A phenylalanine sat on a loop at one end of the binding site, offering an aromatic ring on a surface dotted with polar and acidic side chains. It belonged to the target, a putative low-complexity protein from Cyanophyceae, of which the sequence below may be one domain. The binder was a 72-residue minibinder.

Target: MKATLLKIAALSITLLSATPAFAQNPTHINQLIETNLCAACNLAGADLSGTHLIGADLRNADLSGANLQDVNLEGADLTGANLQGANLQGAYINSATLTRTNLEGVNLTDANLSFADLTDANLSAANLSNINLVGANLQDAVIPKEMLGLAQ

Starting binder: MNFAKEFPEYNELALKNPEAEAFRREAIKDIGREVMLRLKRGEITEEEADEEAMRQMREAMDAFIEENGLAQ

Predicted complex (target, then binder):
Amino acid sequence: MKATLLKIAALSITLLSATPAFAQNPTHINQLIETNLCAACNLAGADLSGTHLIGADLRNADLSGANLQDVNLEGADLTGANLQGANLQGAYINSATLTRTNLEGVNLTDANLSFADLTDANLSAANLSNINLVGANLQDAVIPKEMLGLAQ
Amino acid sequence: MNFAKEFPEYNELALKNPEAEAFRREAIKDIGREVMLRLKRGEITEEEADEEAMRQMREAMDAFIEENGLAQ
């Protein structure tokens, strides 16, 4: 019983521990940079600015608070990812899949999201200054008041 | 390498044809993922990656256009 509880506790501590997993995870950052494949990765707070991530698999990844300034995410799959509070200023996100993505409070100033699929995305409190949304799908997205005025 | 910038004619097609838009999105994802992986592994140079990606994208889109009778 003690050995079994320690195995469960050790696994639980790894999964439930208060480690600053939301700060940075160098193993997952390296995985993404080396393979372009990081579904469900912990990339919270990562500095990925200026990286080339065309077609990356980031489904359900935690990118909250990440620095993605000037990143190239063209054609990337970010379905269900958490980008809350991330910096995407100047990012290339053309033709990316952002279905059900949490984009609350993101900085998308000067970003290109042309032809992106933002179905069911949460863009509340996002900064959308000078954003390119030509051809984007915003079906059922939660959008900030400033964007509602532009859509009119 | 930026497919939307290098092939503006496919942007116009995507605006007019939802199936072309969906096909293009999938093609960018698949081609970009494959080419970037080879570049990151050091199997090809940046220049070779650009050339290969543009070749594959043009081939895929031109075939889709012909197969679906979308030639202008």

In the starting model, both binder helices 1 and 2 touched that ring, the target's Phe115. Helix 2 continued past the target's Ser95, Gly55 and Thr35, while the binder's opening loop lay against target Glu74. All structures and binding changes here were computational predictions, not experimental observations. A script made each candidate by introducing substitutions into the running best.

## Candidate 1: A4G/M36Q

Pairing A4G in the opening loop with M36Q in helix 2 roughly matched the starting design in silico. Position 4 only grazed the target's Glu74 and Asn94 either way. Gln36 kept methionine's contacts with target His52 and Ile54 and added a hydrogen bond to the His52 backbone, which may merely have repaid the cost of taking an amide out of water. Neither substitution was kept.

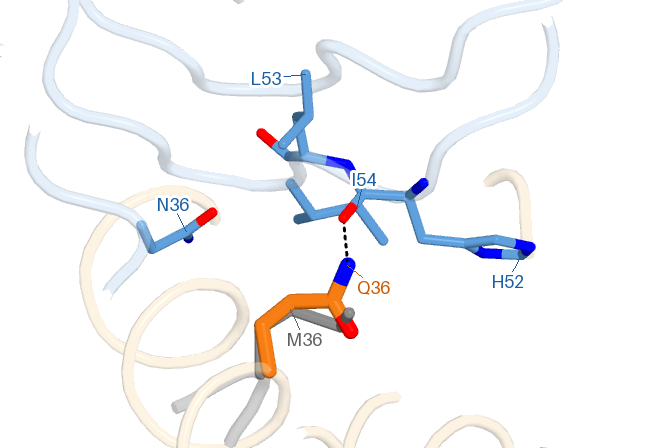
M36Q beside target His52 and Ile54, with the old side chain in gray, the new one in orange and target residues in blue. In every panel, a dashed line is a polar contact in that particular model; the discussion ignores those that don't recur across predictions.

## Candidate 2: E21Q

E21Q, in helix 2, outperformed the starting design in silico and became the running best. Glu21 had hardly reached the target's Phe115 and Gly135, whereas Gln21 rested on the ring and hydrogen-bonded to the Gly135 backbone. A neutral amide can donate a hydrogen bond and probably suited the aromatic neighbor better than a charge did. The gain came despite binder Lys40 losing its bond to the target's His52 backbone.

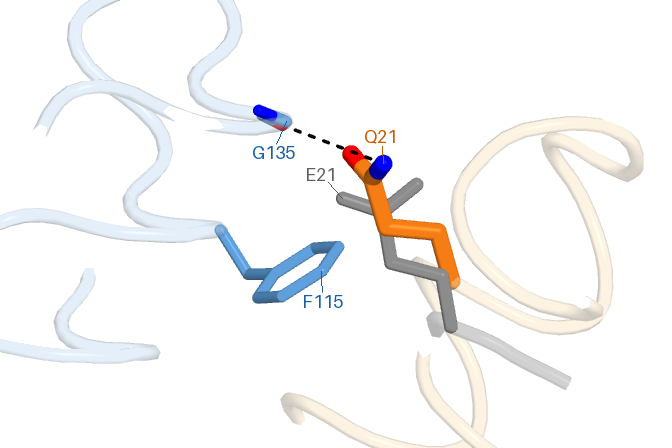
E21Q with the target's Phe115 and Gly135.

## Candidate 3: L37F

With L37F in helix 2, the design stayed about level in silico, so leucine remained. The binder's Leu37 had leaned on target Thr35, which Phe37 only brushed, and binder Lys40 lost its hydrogen bond to target Asn36. Extra hydrophobic bulk apparently had little to offer this polar edge.

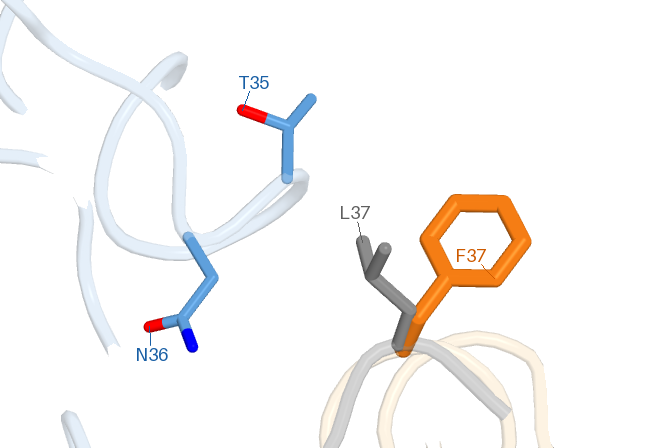
L37F near target Thr35 and Asn36.

## Candidate 4: I28Y

I28Y, also in helix 2, underperformed badly in silico and was dropped. Ile28 had sat against the target's Glu74, but with tyrosine the binder could not be placed reliably. The ring may have been too large for the space, though there were no trustworthy contacts to confirm that.

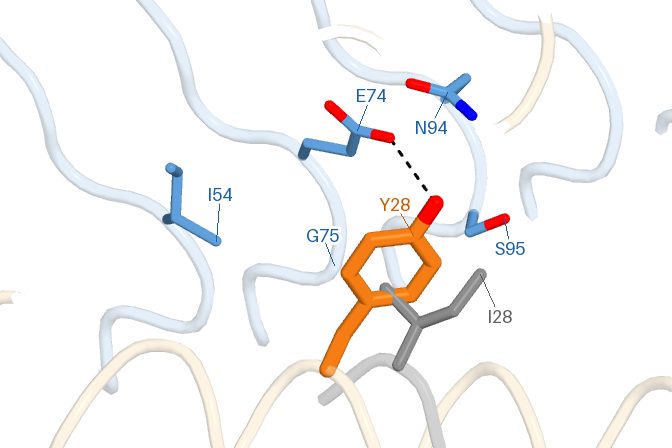
I28Y among target Glu74, Gly75 and Ser95.

## Candidate 5: F3R

The loop substitution F3R underperformed by a wide margin in silico. Phe3 had lain against target Glu74 and hydrogen-bonded to it through its own backbone. Arg3 did neither, only skimming target Tyr92, and the binder's Arg25 and Arg33 lost contacts too. Although new contacts formed elsewhere, offering a positive charge to an acidic neighbor seemed to disturb the fit. Phe3 stayed.

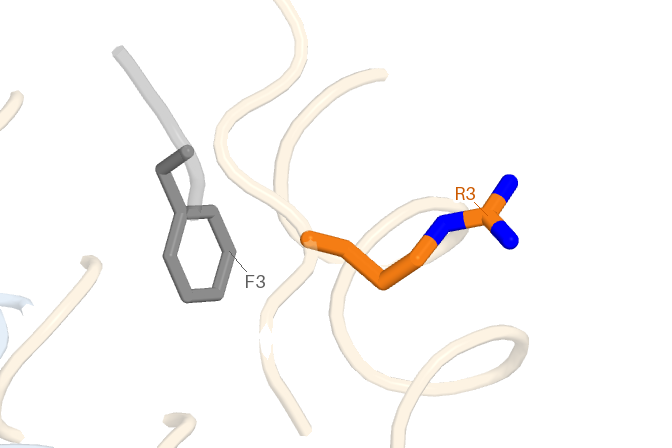
F3R, with the old binder laid onto the new pose and no target residue close enough to draw.

## Candidate 6: K29R

In silico, K29R in helix 2 outperformed the running best, and it was carried forward. Lysine and arginine both rested on the target's Gly75, and both are positively charged. The contacts did not explain the gain.

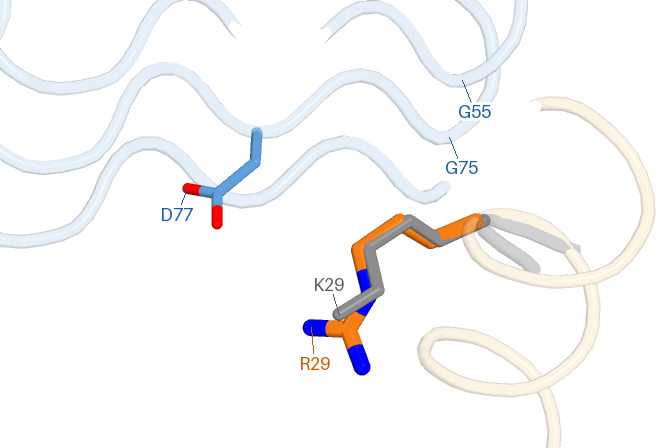
K29R alongside target Gly55, Gly75 and Asp77.

## Candidate 7: R24M/L37Q

The helix 2 pair R24M/L37Q outperformed the running best in silico, and both were kept. Met24 lay on target Phe115 as arginine had, but without a charge. Gln37 traded leucine's packing against target Thr35 for a hydrogen bond to its backbone and a contact with the target's own Leu37, while binder Lys40 lost its bond to target Asn36. Either substitution could have supplied the benefit.

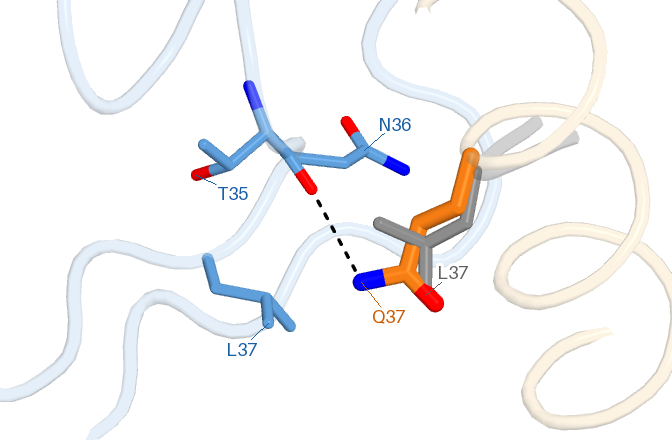
The binder's L37Q with the target's Thr35, Asn36 and Leu37.

## Candidate 8: R25K

R25K, in helix 2, strongly underperformed in silico and was discarded. Arg25 had touched the target's Ser95 and Asp117 while hydrogen-bonding to its Phe115 backbone. Lys25 kept only Ser95 of these and bonded to target Thr97 instead; binder Gln21 also lost its bond to target Gly135. Since the charge was unchanged, arginine's reach and broad hydrogen-bonding tip probably mattered.

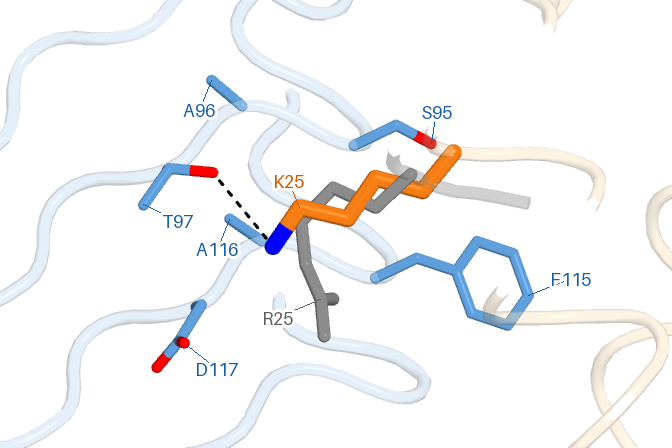
R25K amid target Ser95, Thr97, Phe115 and Asp117.

## Candidate 9: G32L

The design carrying G32L in helix 2 underperformed heavily in silico, so glycine remained. Gly32 had made only glancing contact with target Ile54 and Gly55. Leu32 pressed on target Ile54 and Glu74, but the binder's Met1, Phe3 and Ala4 each lost an interaction with one of those same residues. The leucine seemed to compete with the opening loop for room.

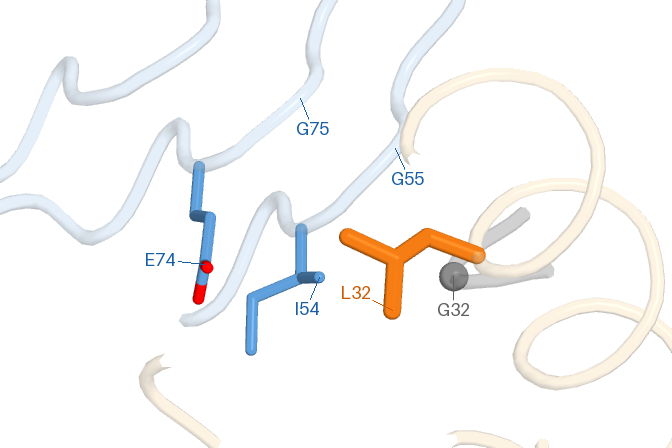
G32L next to target Ile54, Gly55 and Glu74.

## Candidate 10: F3Y

F3Y, in the opening loop, made little difference in silico and was not adopted. Tyr3 preserved phenylalanine's packing and backbone hydrogen bond with target Glu74, although binder Ala4 lost its own bond to that residue. The added hydroxyl found no evident partner on the target.

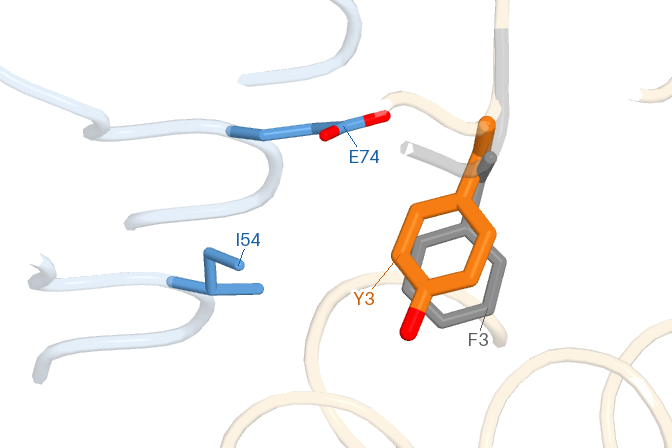
F3Y with the target's Ile54 and Glu74.

## Candidate 11: R25H

Back in helix 2, R25H greatly underperformed the running best in silico. His25 hydrogen-bonded to the backbones of target Ser95 and Phe115 but lacked arginine's contact with Asp117. Lysine had lost that contact too, and both substitutions cost binder Arg33 its contact with target Asp57. Reaching the acidic Asp117 therefore looked important, and Arg25 was retained.

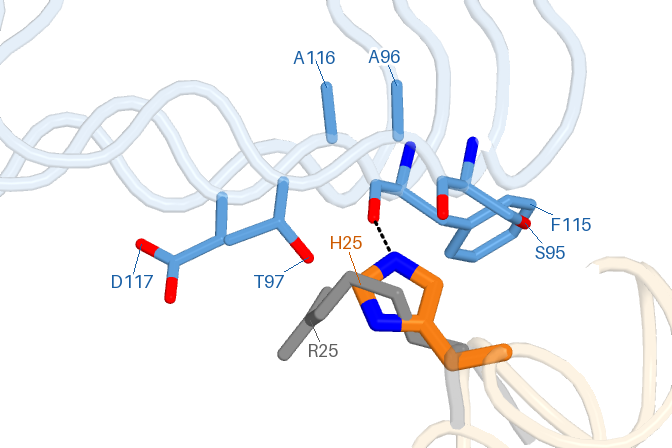
R25H among target Ser95, Phe115 and Asp117.

## Candidate 12: Q37D

Q37D, farther along helix 2, underperformed sharply in silico and was set aside. Gln37 had engaged the target's Thr35 and Leu37, while Asp37 held no lasting contact, and binder Arg25 and Arg33 both lost packing. Aspartate is shorter and cannot donate a side-chain hydrogen bond. Its charge may also have been unwelcome near the target's Glu34 and Asp57.

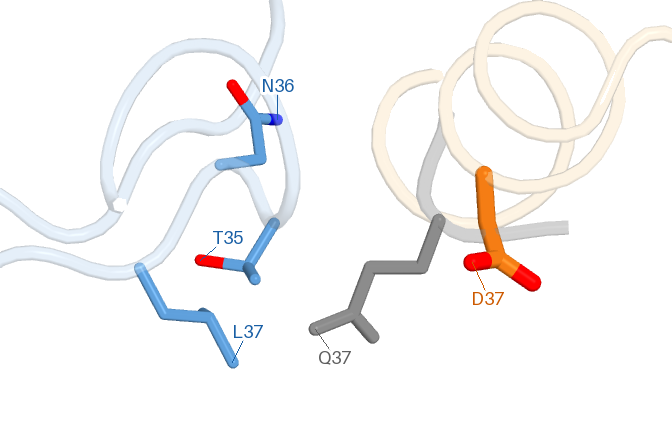
Q37D beside target Thr35, Asn36 and Leu37.

## Candidate 13: F3L

The loop substitution F3L roughly tied with the running best in silico, leaving Phe3 in place. Leu3 made the same packing contact and backbone hydrogen bond with target Glu74. This suggested that a hydrophobic side chain of suitable size could serve without being aromatic.

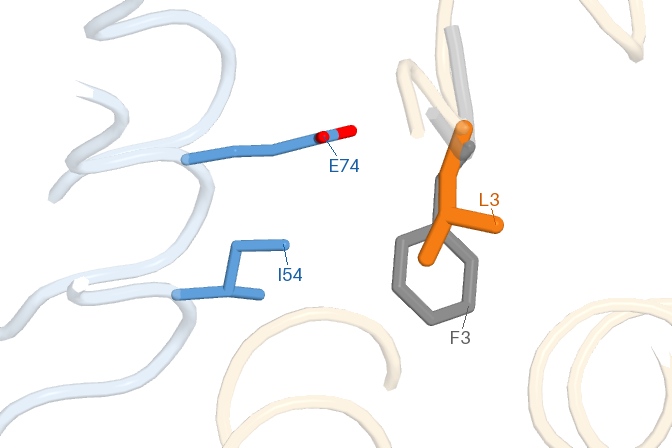
F3L near target Ile54 and Glu74.

## Candidate 14: R33Y

With R33Y in helix 2, the binder severely underperformed in silico, and arginine stayed. Arg33 had stretched across the target's Leu37, Gly55 and Asp57, hydrogen-bonding to the Gly55 backbone. The tyrosine variant gave no dependable binding geometry. Plausibly, a rigid, neutral ring could not replace a flexible, positive side chain beside an aspartate.

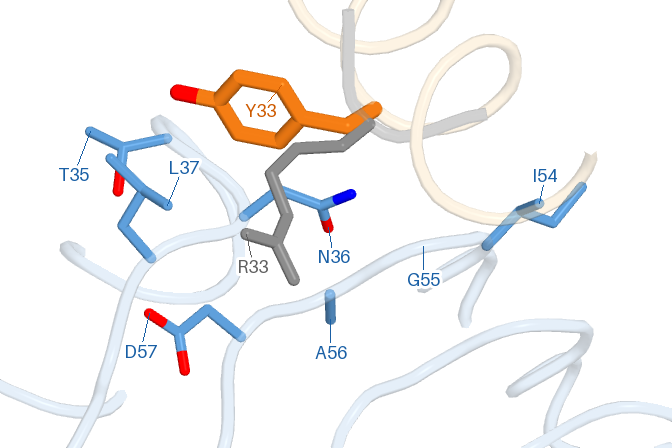
R33Y with target Leu37, Gly55 and Asp57.

## Candidate 15: L15M

L15M, in helix 1, performed on a par with the running best in silico and was not kept. Met15 maintained leucine's contact with target Phe115 and also reached target Val134. Either nonpolar side chain seemed to suit this patch, and the extra contact brought no clear advantage.

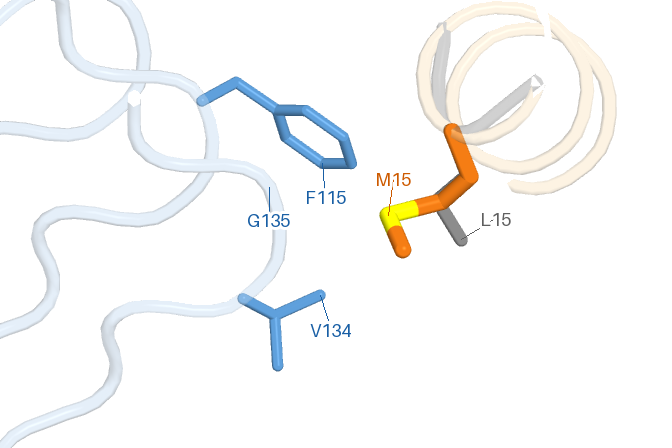
L15M alongside target Phe115, Val134 and Gly135.

## Candidate 16: N11A

N11A, also in helix 1, outperformed the running best in silico and was adopted. Ala11 touched target Phe115 as asparagine had, but the opening loop rearranged. The binder's Ala4 now met Phe115, Met1 replaced Phe3 in packing against target Glu74, and a backbone hydrogen bond to Glu74 passed from Ala4 to Asn2. A small, nonpolar, helix-favoring residue may have let the binder settle better around the ring.

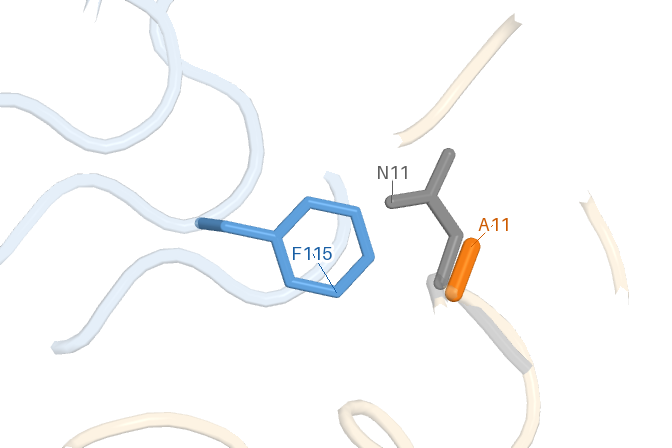
N11A beside the target's Phe115.

## Candidate 17: N2D

In the opening loop, N2D left performance essentially unchanged in silico, and Asn2 remained. Asp2 preserved both the backbone hydrogen bond to target Glu74 and the bond to target Asn94. It also brought a negative charge close to Glu74, but any repulsion was apparently small or offset.

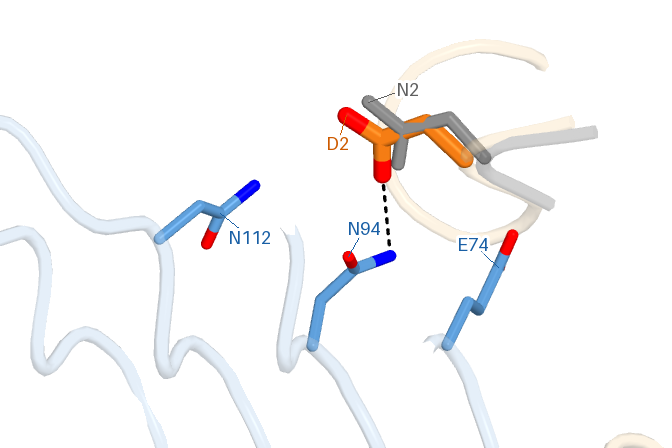
N2D with target Glu74, Asn94 and Asn112.

## Candidate 18: F3W/A4G

Together, the loop substitutions F3W/A4G underperformed by a large margin in silico and were rejected. Trp3 packed against target Glu74, with a side-chain hydrogen bond replacing the backbone one. Gly4 lost alanine's contact with target Phe115, and binder Met1 and Asn2 let go of Glu74. Tryptophan's bulk or glycine's flexibility could have unsettled the loop. A4G had been tolerated in the first candidate, but Ala4 was not then resting on Phe115.

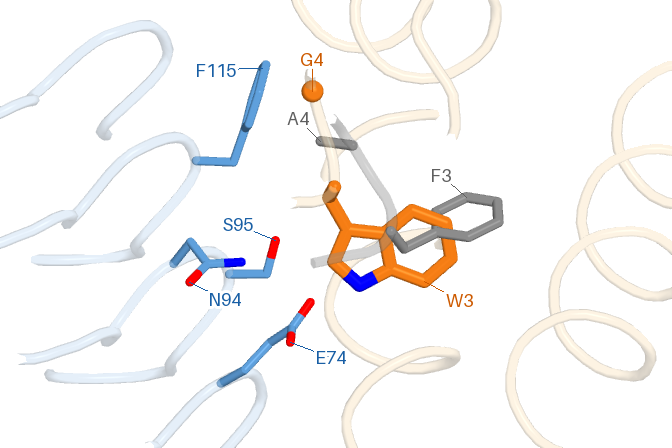
F3W/A4G near target Glu74, Asn94 and Phe115.

## Candidate 19: N2Y/G32F

N2Y/G32F, spanning the loop and helix 2, underperformed in silico and was not carried forward. Tyr2 kept the backbone bond to target Glu74 and exchanged the Asn94 hydrogen bond for packing against target Asn94 and Asn112 and a bond to Ser114. Phe32, like leucine before it, pressed on target Ile54 and Glu74, while binder Met1 and Lys40 each lost an interaction. Crowding at position 32 was again plausible, but the two effects could not be separated.

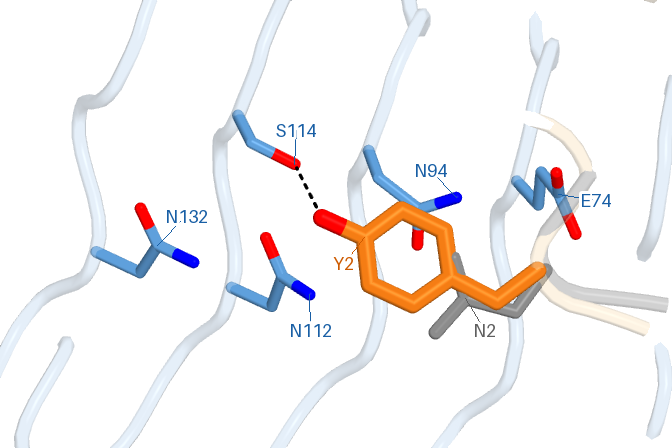
N2Y among target Glu74, Asn94, Asn112 and Ser114.

## The final design

The overall best was candidate 16, carrying N11A/E21Q/R24M/K29R/L37Q. It far outperformed the starting design in silico, and its interface was predicted with confidence.

Final binder: MNFAKEFPEYAELALKNPEAQAFMREAIRDIGREVMQRLKRGEITEEEADEEAMRQMREAMDAFIEENGLAQ

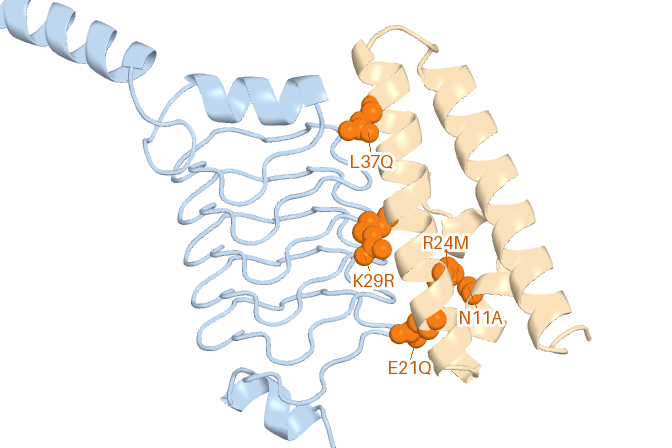
The whole final complex, with the target in pale blue, the binder in pale orange and the side chains that differ from the start as orange spheres.

## What the target wanted

Around the target's Phe115, the predictions favored uncharged side chains. The binder's Ala4, Ala11, Ala14, Leu15 and Met24 gathered on the ring, and Gln21 added a hydrogen bond to the nearby target backbone. Of these, Ala11 and Gln21 each brought a gain as a single substitution.

Along helix 2, they favored arginine at positions 25 and 33, each combining a hydrogen bond to the target backbone with contact to a target aspartate. Arginine was also preferred to lysine at 29. Farther along, binder Met36 and Lys40 held the region around target His52, and neutral Gln37, which arrived together with Met24, bonded to target Thr35.

Near the target's Glu74, the predictions favored keeping the binder's Ile28 and Gly32, along with an opening loop that hydrogen-bonded through its backbone. Phenylalanine, tyrosine and leucine served about equally at position 3.

The changes to avoid in the binder were replacing Arg25 or Arg33, adding bulk at 28 or 32, placing aspartate at 37 or arginine at 3, and combining Trp3 with Gly4. Several of these made new contacts while existing ones disappeared, so the predictions favored substitutions that suited their own patch and left the anchoring arginines in place.